# A nanobody against a helix-turn-helix domain

Our target was an HTH cro/C1-type domain-containing protein, from a family whose helix-turn-helix fold commonly binds DNA.

Target sequence: MALKTRMKEYRARYQMSQEDLAGLVGVRRETIGNLEKGRYNPSLKLAMDIARVFETTVEELFWFTEE

The binder was a nanobody of 126 residues, numbered here sequentially along the chain.

Starting sequence: QVQLVESGGGLVQAGGSLRLSCAASGRTEDIFIVGWFRQAPGKEREIVGAIIWSNGITYYADSVRGRVTISRDYAQNTVYLQMNSLKPEDTAVYYCAARLPSGFGIYEEPGAYDYWGQGTQVTVSS

The site on the target comprised Y14, D20, G23, L24, V25, D49, R52 and V53 in helices, and Q15, M16, G26 and E55 in loops. All the structures and binding effects were predicted from computer models, and none was measured. A script chose the mutations, and each mutant was compared with its parent, the best design up to that point.

## CDR3 and the surface around the target's L24

We begin with S102H, in CDR3. Carrying this mutation, the modelled complex appeared about as stable as the parent's. Neither serine nor histidine made a lasting contact with the target, which probably explains the indifference. The starting design remained the parent.

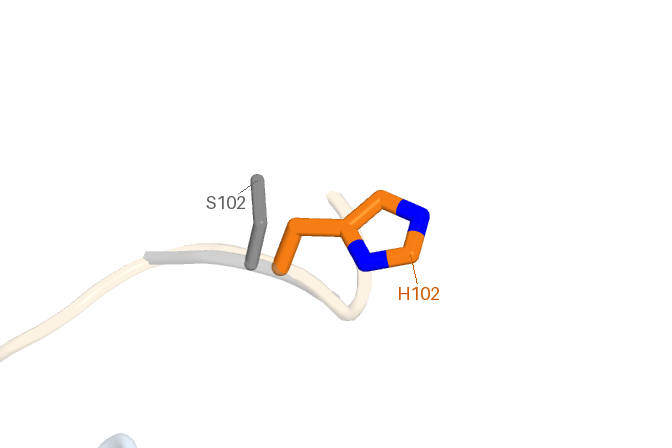
S102H, with no target residue near enough to draw; close-ups show the old side chain in gray, the new one in orange and target residues in blue. Each close-up shows one of several predicted models, with close polar atoms joined by dashes; the description keeps to bonds found in a majority of the models.

So, G103Q with Y107M versus the parent: the mutant was predicted to bind more weakly. The binder's G103 had only grazed the target's G26, whereas Y107 had rested against L24 and V53 and formed a backbone-to-backbone hydrogen bond with L24. The mutant had no reliable placement on the target, so its contacts could not be read. Losing either the ring or glycine's flexibility might have mattered.

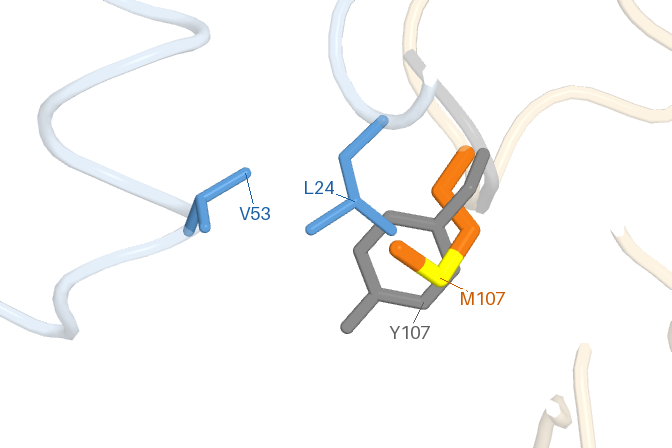
Y107M laid onto the parent's pose, beside the target's L24 and V53.

With I33T and I106P, predicted binding deteriorated. In CDR1, I33 had leaned on the target's L24, while I106 in CDR3 had covered D49, R52 and V53. Threonine is smaller and more polar than isoleucine, and proline constrains the backbone. Either could have disturbed the fit, but the mutant's position was too uncertain to tell.

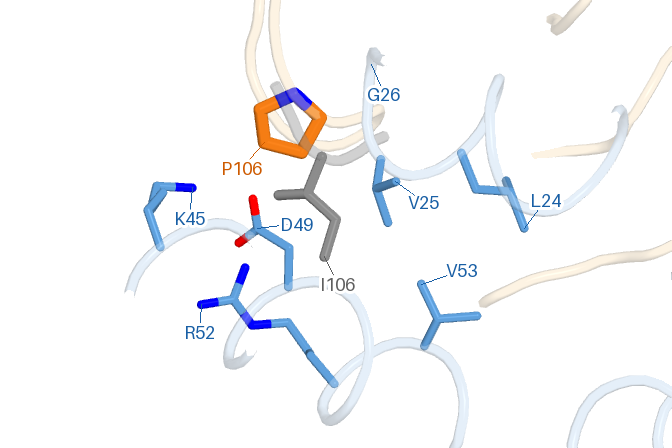
I106P near the target's L24, V25, D49, R52 and V53.

In the modelled complex, the R99E mutant bound less favorably than the parent. The binder's arginine had hydrogen-bonded to the backbone of the target's G23, and with glutamate no dependable pose emerged. Arginine can donate a hydrogen bond to a backbone carbonyl and glutamate cannot, a plausible reason for the loss.

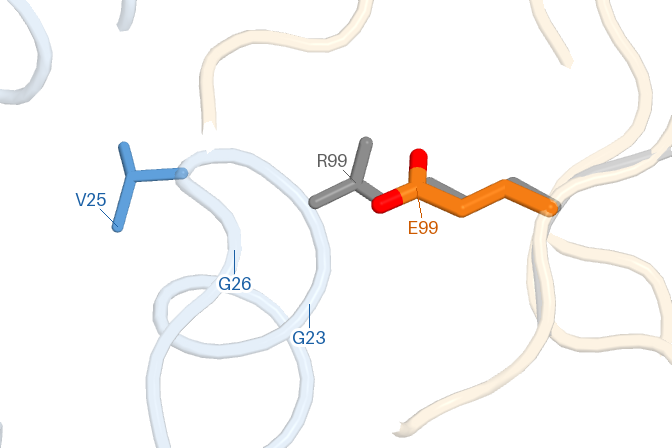
R99E laid onto the parent's pose, with the target's G23, V25 and G26.

Carrying F32Y and Y107M, the complex was predicted to be less stable. The binder's F32 had lain against the target's G23 and now gained a hydroxyl, while position 107 again lost the ring that met L24 and V53. The binding arrangement was left unresolved. Both mutants containing Y107M had fared poorly, though neither tested it alone.

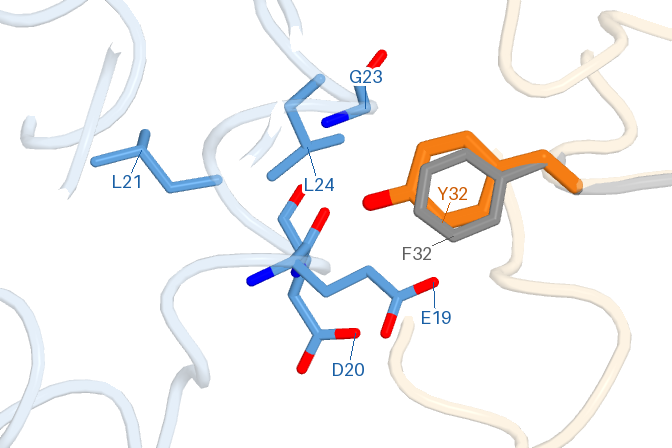
F32Y laid onto the parent's pose, near the target's D20, G23 and L24.

Next, G105L versus the parent: binding was computed to be weaker. The glycine had skimmed the target's L24, V25 and G26, and the leucine mutant could not be placed with confidence. Perhaps the loop needed a residue with no side chain to turn so close to the target.

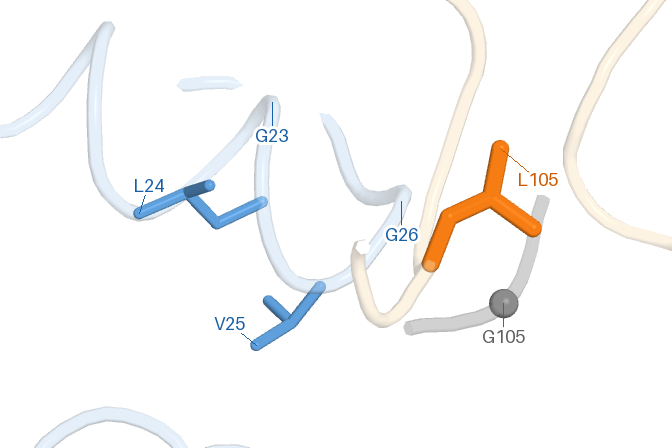
G105L laid onto the parent's pose, alongside the target's G23, L24, V25 and G26.

For Y107W, predicted binding declined. Tyrosine had supplied both nonpolar contact with the target's L24 and V53 and the backbone bond to L24, whereas tryptophan yielded no trustworthy pose. Being aromatic was apparently not enough, and the double ring may have been too large. Our parent was still the starting design.

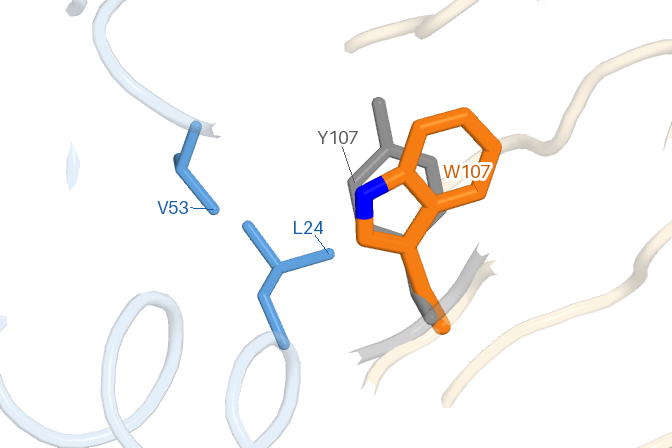
Y107W with the target's L24 and V53.

## The CDR loops between the target's M16 and V53

In the models, the mutant with Y59L and Y107F bound far more favorably than the parent. F107 kept tyrosine's contacts with the target's L24 and V53, including the backbone bond, so the hydroxyl seemed dispensable. In CDR2, Y59 had touched the target's M16 and L24. Leucine kept only L24, and the binder's I57 now met M16.

Both mutations removed a hydroxyl beside nonpolar surface, which may have lowered the cost of shedding water, although we cannot divide the credit. This mutant became the parent.

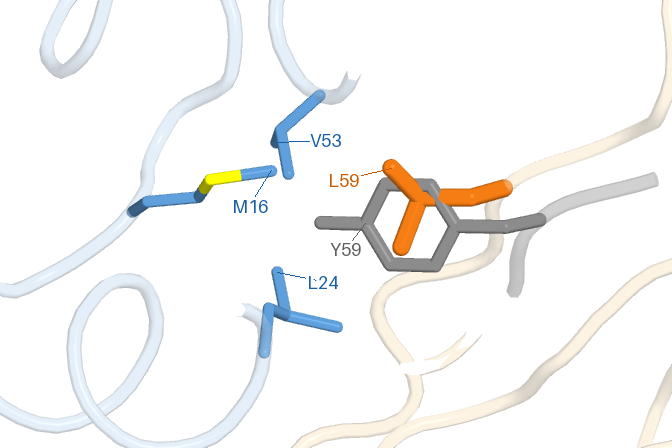
Y59L near the target's M16, L24 and V53.

Carrying I106T, the modelled complex appeared less stable than this new parent's. Isoleucine had lain against the target's D49 and R52. Threonine kept D49 and picked up V25, but lost R52. The shorter, polar side chain presumably covered this surface less well.

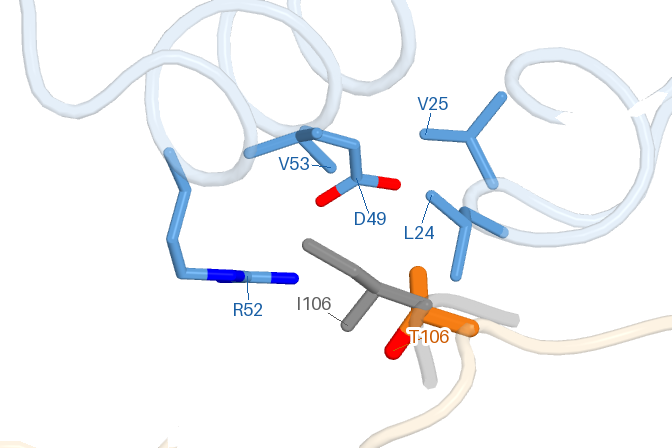
I106T among the target's L24, V25, D49, R52 and V53.

Now F32L with G105L versus the parent: the mutant was predicted to bind far more weakly. L32 still met the target's G23, but L105 only brushed V25 and G26, without glycine's light touch on L24. Next door, the binder's I106 traded the target's R52 for V25, and F107 lost V53. That suggested a displaced CDR3, which outweighed any relief as the binder's D62 moved away from the like-charged target E55.

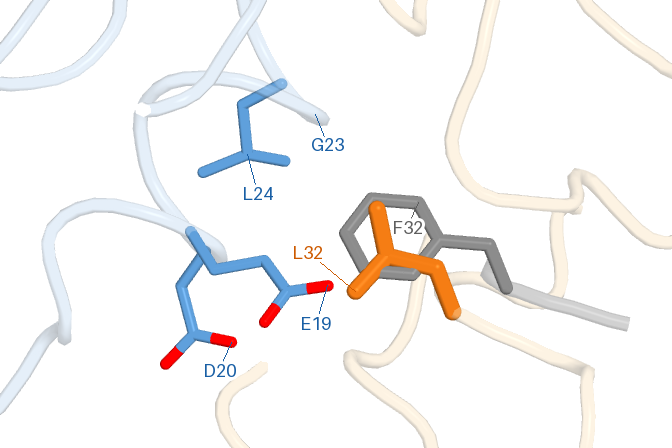
F32L near the target's E19, D20, G23 and L24.

With F32L and F104Y, predicted binding improved. L32 touched the target's G23 more lightly than phenylalanine had, and position 104 just grazed G26 with either ring, so the contacts did not explain the gain. Both mutations were carried forward. Since F32L appeared here too, G105L looked the likelier culprit in the previous mutant.

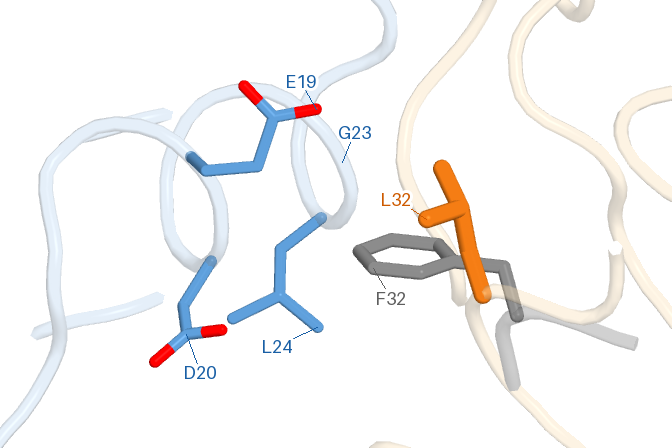
F32L with the target's E19, D20, G23 and L24.

## Around the target's R52

In the modelled complex, the E108L mutant bound more favorably than the parent. Notice that this gave up a salt bridge to the target's R52, although leucine still lay against that arginine. Elsewhere, the binder's L32 settled onto the target's G23, and L59 gained Y14 and M16.

An exposed salt bridge can be worth little, because water competes for both charges, whereas arginine's long stem offers a nonpolar surface. That, or the closer fit elsewhere, may explain the gain. This mutant became the parent.

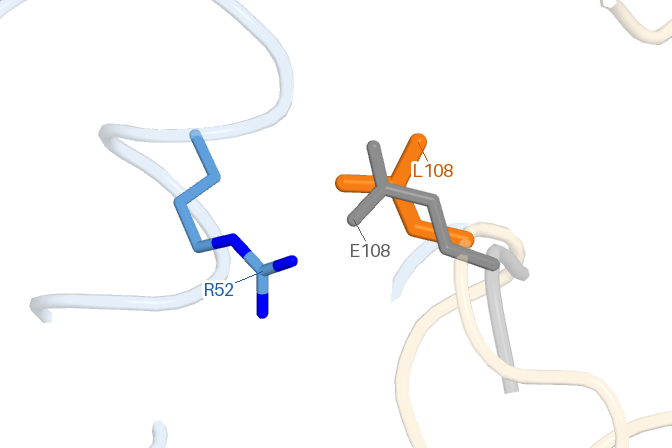
E108L beside the target's R52.

Carrying I106F and L108V, the complex was predicted to be less stable. F106 retained the target's D49, R52 and V53 and added V25, while V108 still reached R52. Over in CDR2, however, the binder's I52 lost the target's L24, and L59 lost Y14 and M16. Reshaping one side of the interface may have tipped the other away.

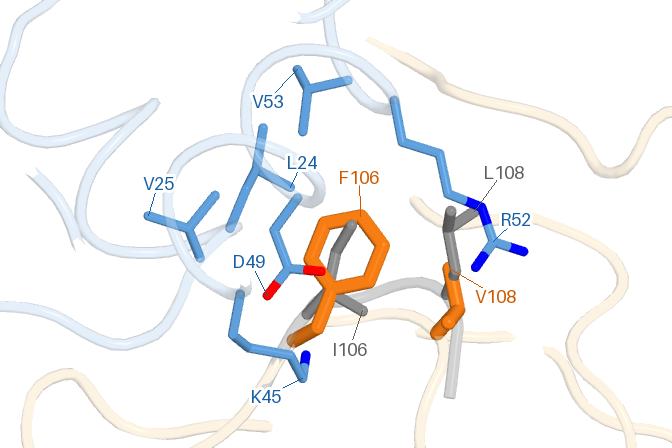
I106F and L108V near the target's V25, D49, R52 and V53.

Then I52A with I106M versus the parent: binding was computed to be far weaker. The binder's I52 had covered the target's D20 and L24, and I106 had covered D49, R52 and V53. No credible pose remained. Alanine may have left a gap, and flexible methionine may have fitted less snugly, but the two were not tested separately.

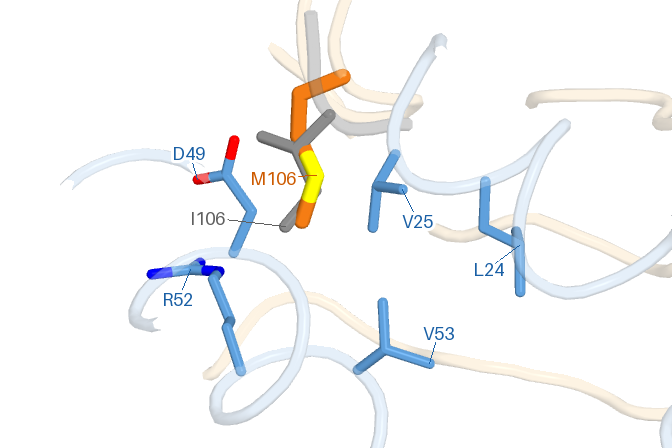
I106M with the target's L24, V25, D49, R52 and V53.

## The target's M16 patch and G23 edge

With I52L and I57T, predicted binding worsened. L52 preserved the contacts with the target's D20 and L24. At position 57, isoleucine had rested on the target's M16, whereas threonine merely brushed Y14. Uncovering the methionine was a plausible cost, though the altered branching at position 52 could have contributed.

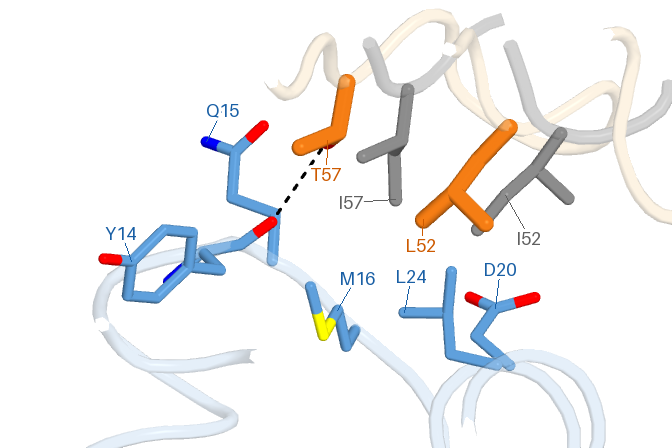
I52L and I57T near the target's Y14, Q15, M16, D20 and L24.

In the models, the mutant with V34M and L59Y bound less favorably. The binder's position 34 had no steady contact with the target before or after. L59 had nestled against the target's Y14, M16 and L24, while the restored tyrosine lost all three and only grazed E55. That pointed toward position 59, without excluding an indirect effect of M34.

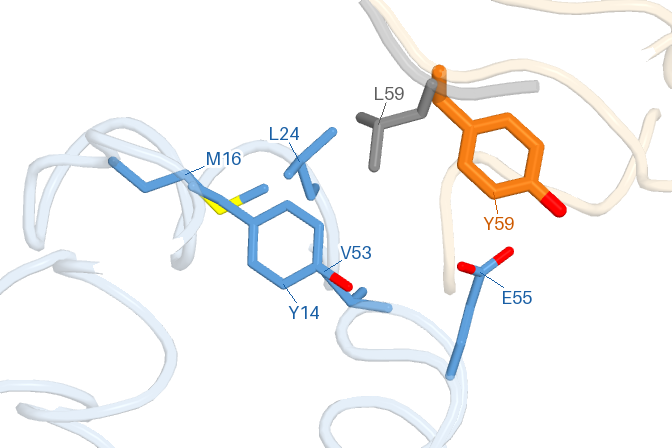
L59Y with the target's Y14, M16, L24, V53 and E55.

Carrying L32G, the modelled complex appeared less stable. Leucine's contact with the target's G23 vanished, as did the hydrogen bond from the binder's R99 to the G23 backbone. A side chain at position 32 may therefore both cover G23 and help hold that bond in place.

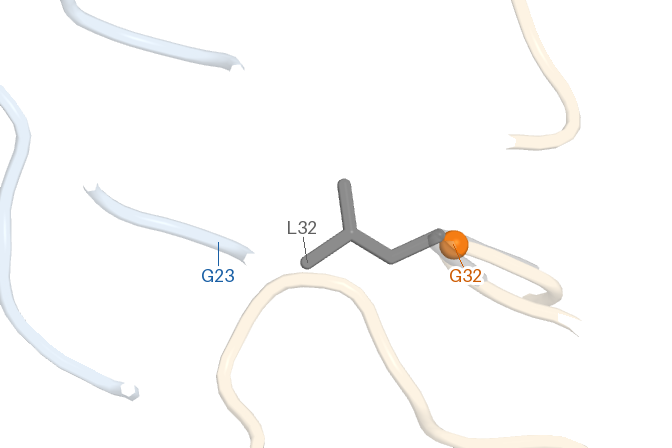
L32G beside the target's G23.

And L59Y with Y104F versus the parent: the mutant was predicted to bind more weakly. Tyrosine again exchanged the target's Y14, M16 and L24 for a glancing touch on E55. F104 lost the slight contact with the target's G26, and the binder's L32 came off G23. The repeated pattern supported leucine at position 59, although neither reversal isolated it.

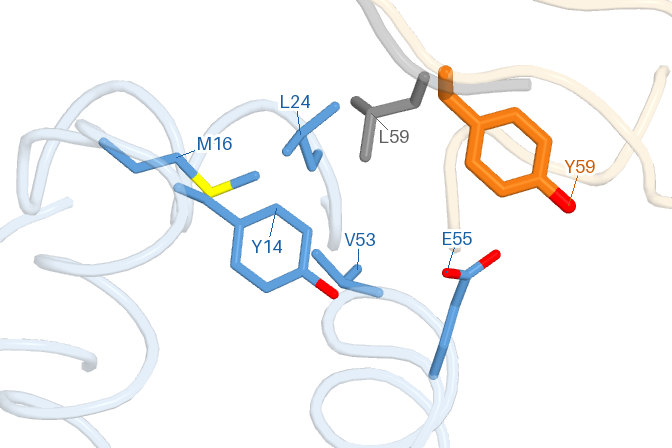
L59Y among the target's Y14, M16, L24, V53 and E55.

## The interface as a whole

The best design carried F32L, Y59L, F104Y, Y107F and E108L. It had a confidently modelled interface and was predicted to bind far better than the starting nanobody.

Final sequence: QVQLVESGGGLVQAGGSLRLSCAASGRTEDILIVGWFRQAPGKEREIVGAIIWSNGITLYADSVRGRVTISRDYAQNTVYLQMNSLKPEDTAVYYCAARLPSGYGIFLEPGAYDYWGQGTQVTVSS

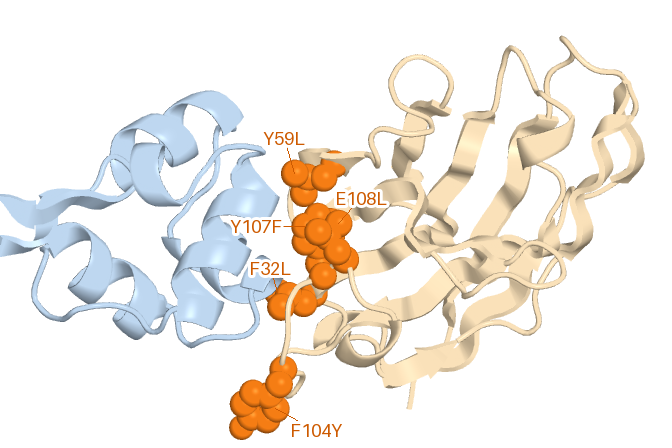
The final complex, with the target in pale blue, the binder in pale orange and side chains differing from the start as orange spheres.

So what did this target want? The predictions favored closely fitting nonpolar side chains around its L24: the binder's I33, I52, L59 and F107, the last also reaching V53 and making a backbone bond to L24. The binder's I57 and L59 covered the target's M16, L32 covered G23, and I106 and L108 lay against R52.

Polar contacts completed the interface, with the binder's N55 hydrogen-bonded to the target's D20 and R99 to the backbone of G23. The binder's R65 formed a salt bridge with the target's E55, despite the nearby like charge of the binder's D62. The target's R52 also had a salt bridge in this design, from the binder's E109.

On the binder, the predictions favored keeping glycine at 105 and isoleucine at 106. They argued against glutamate at 99, glycine at 32, tryptophan at 107 and threonine at 106. Less certainly, because these came only in pairs, they disfavored methionine at 107, a return to tyrosine at 59, and smaller side chains at 33, 52 or 57.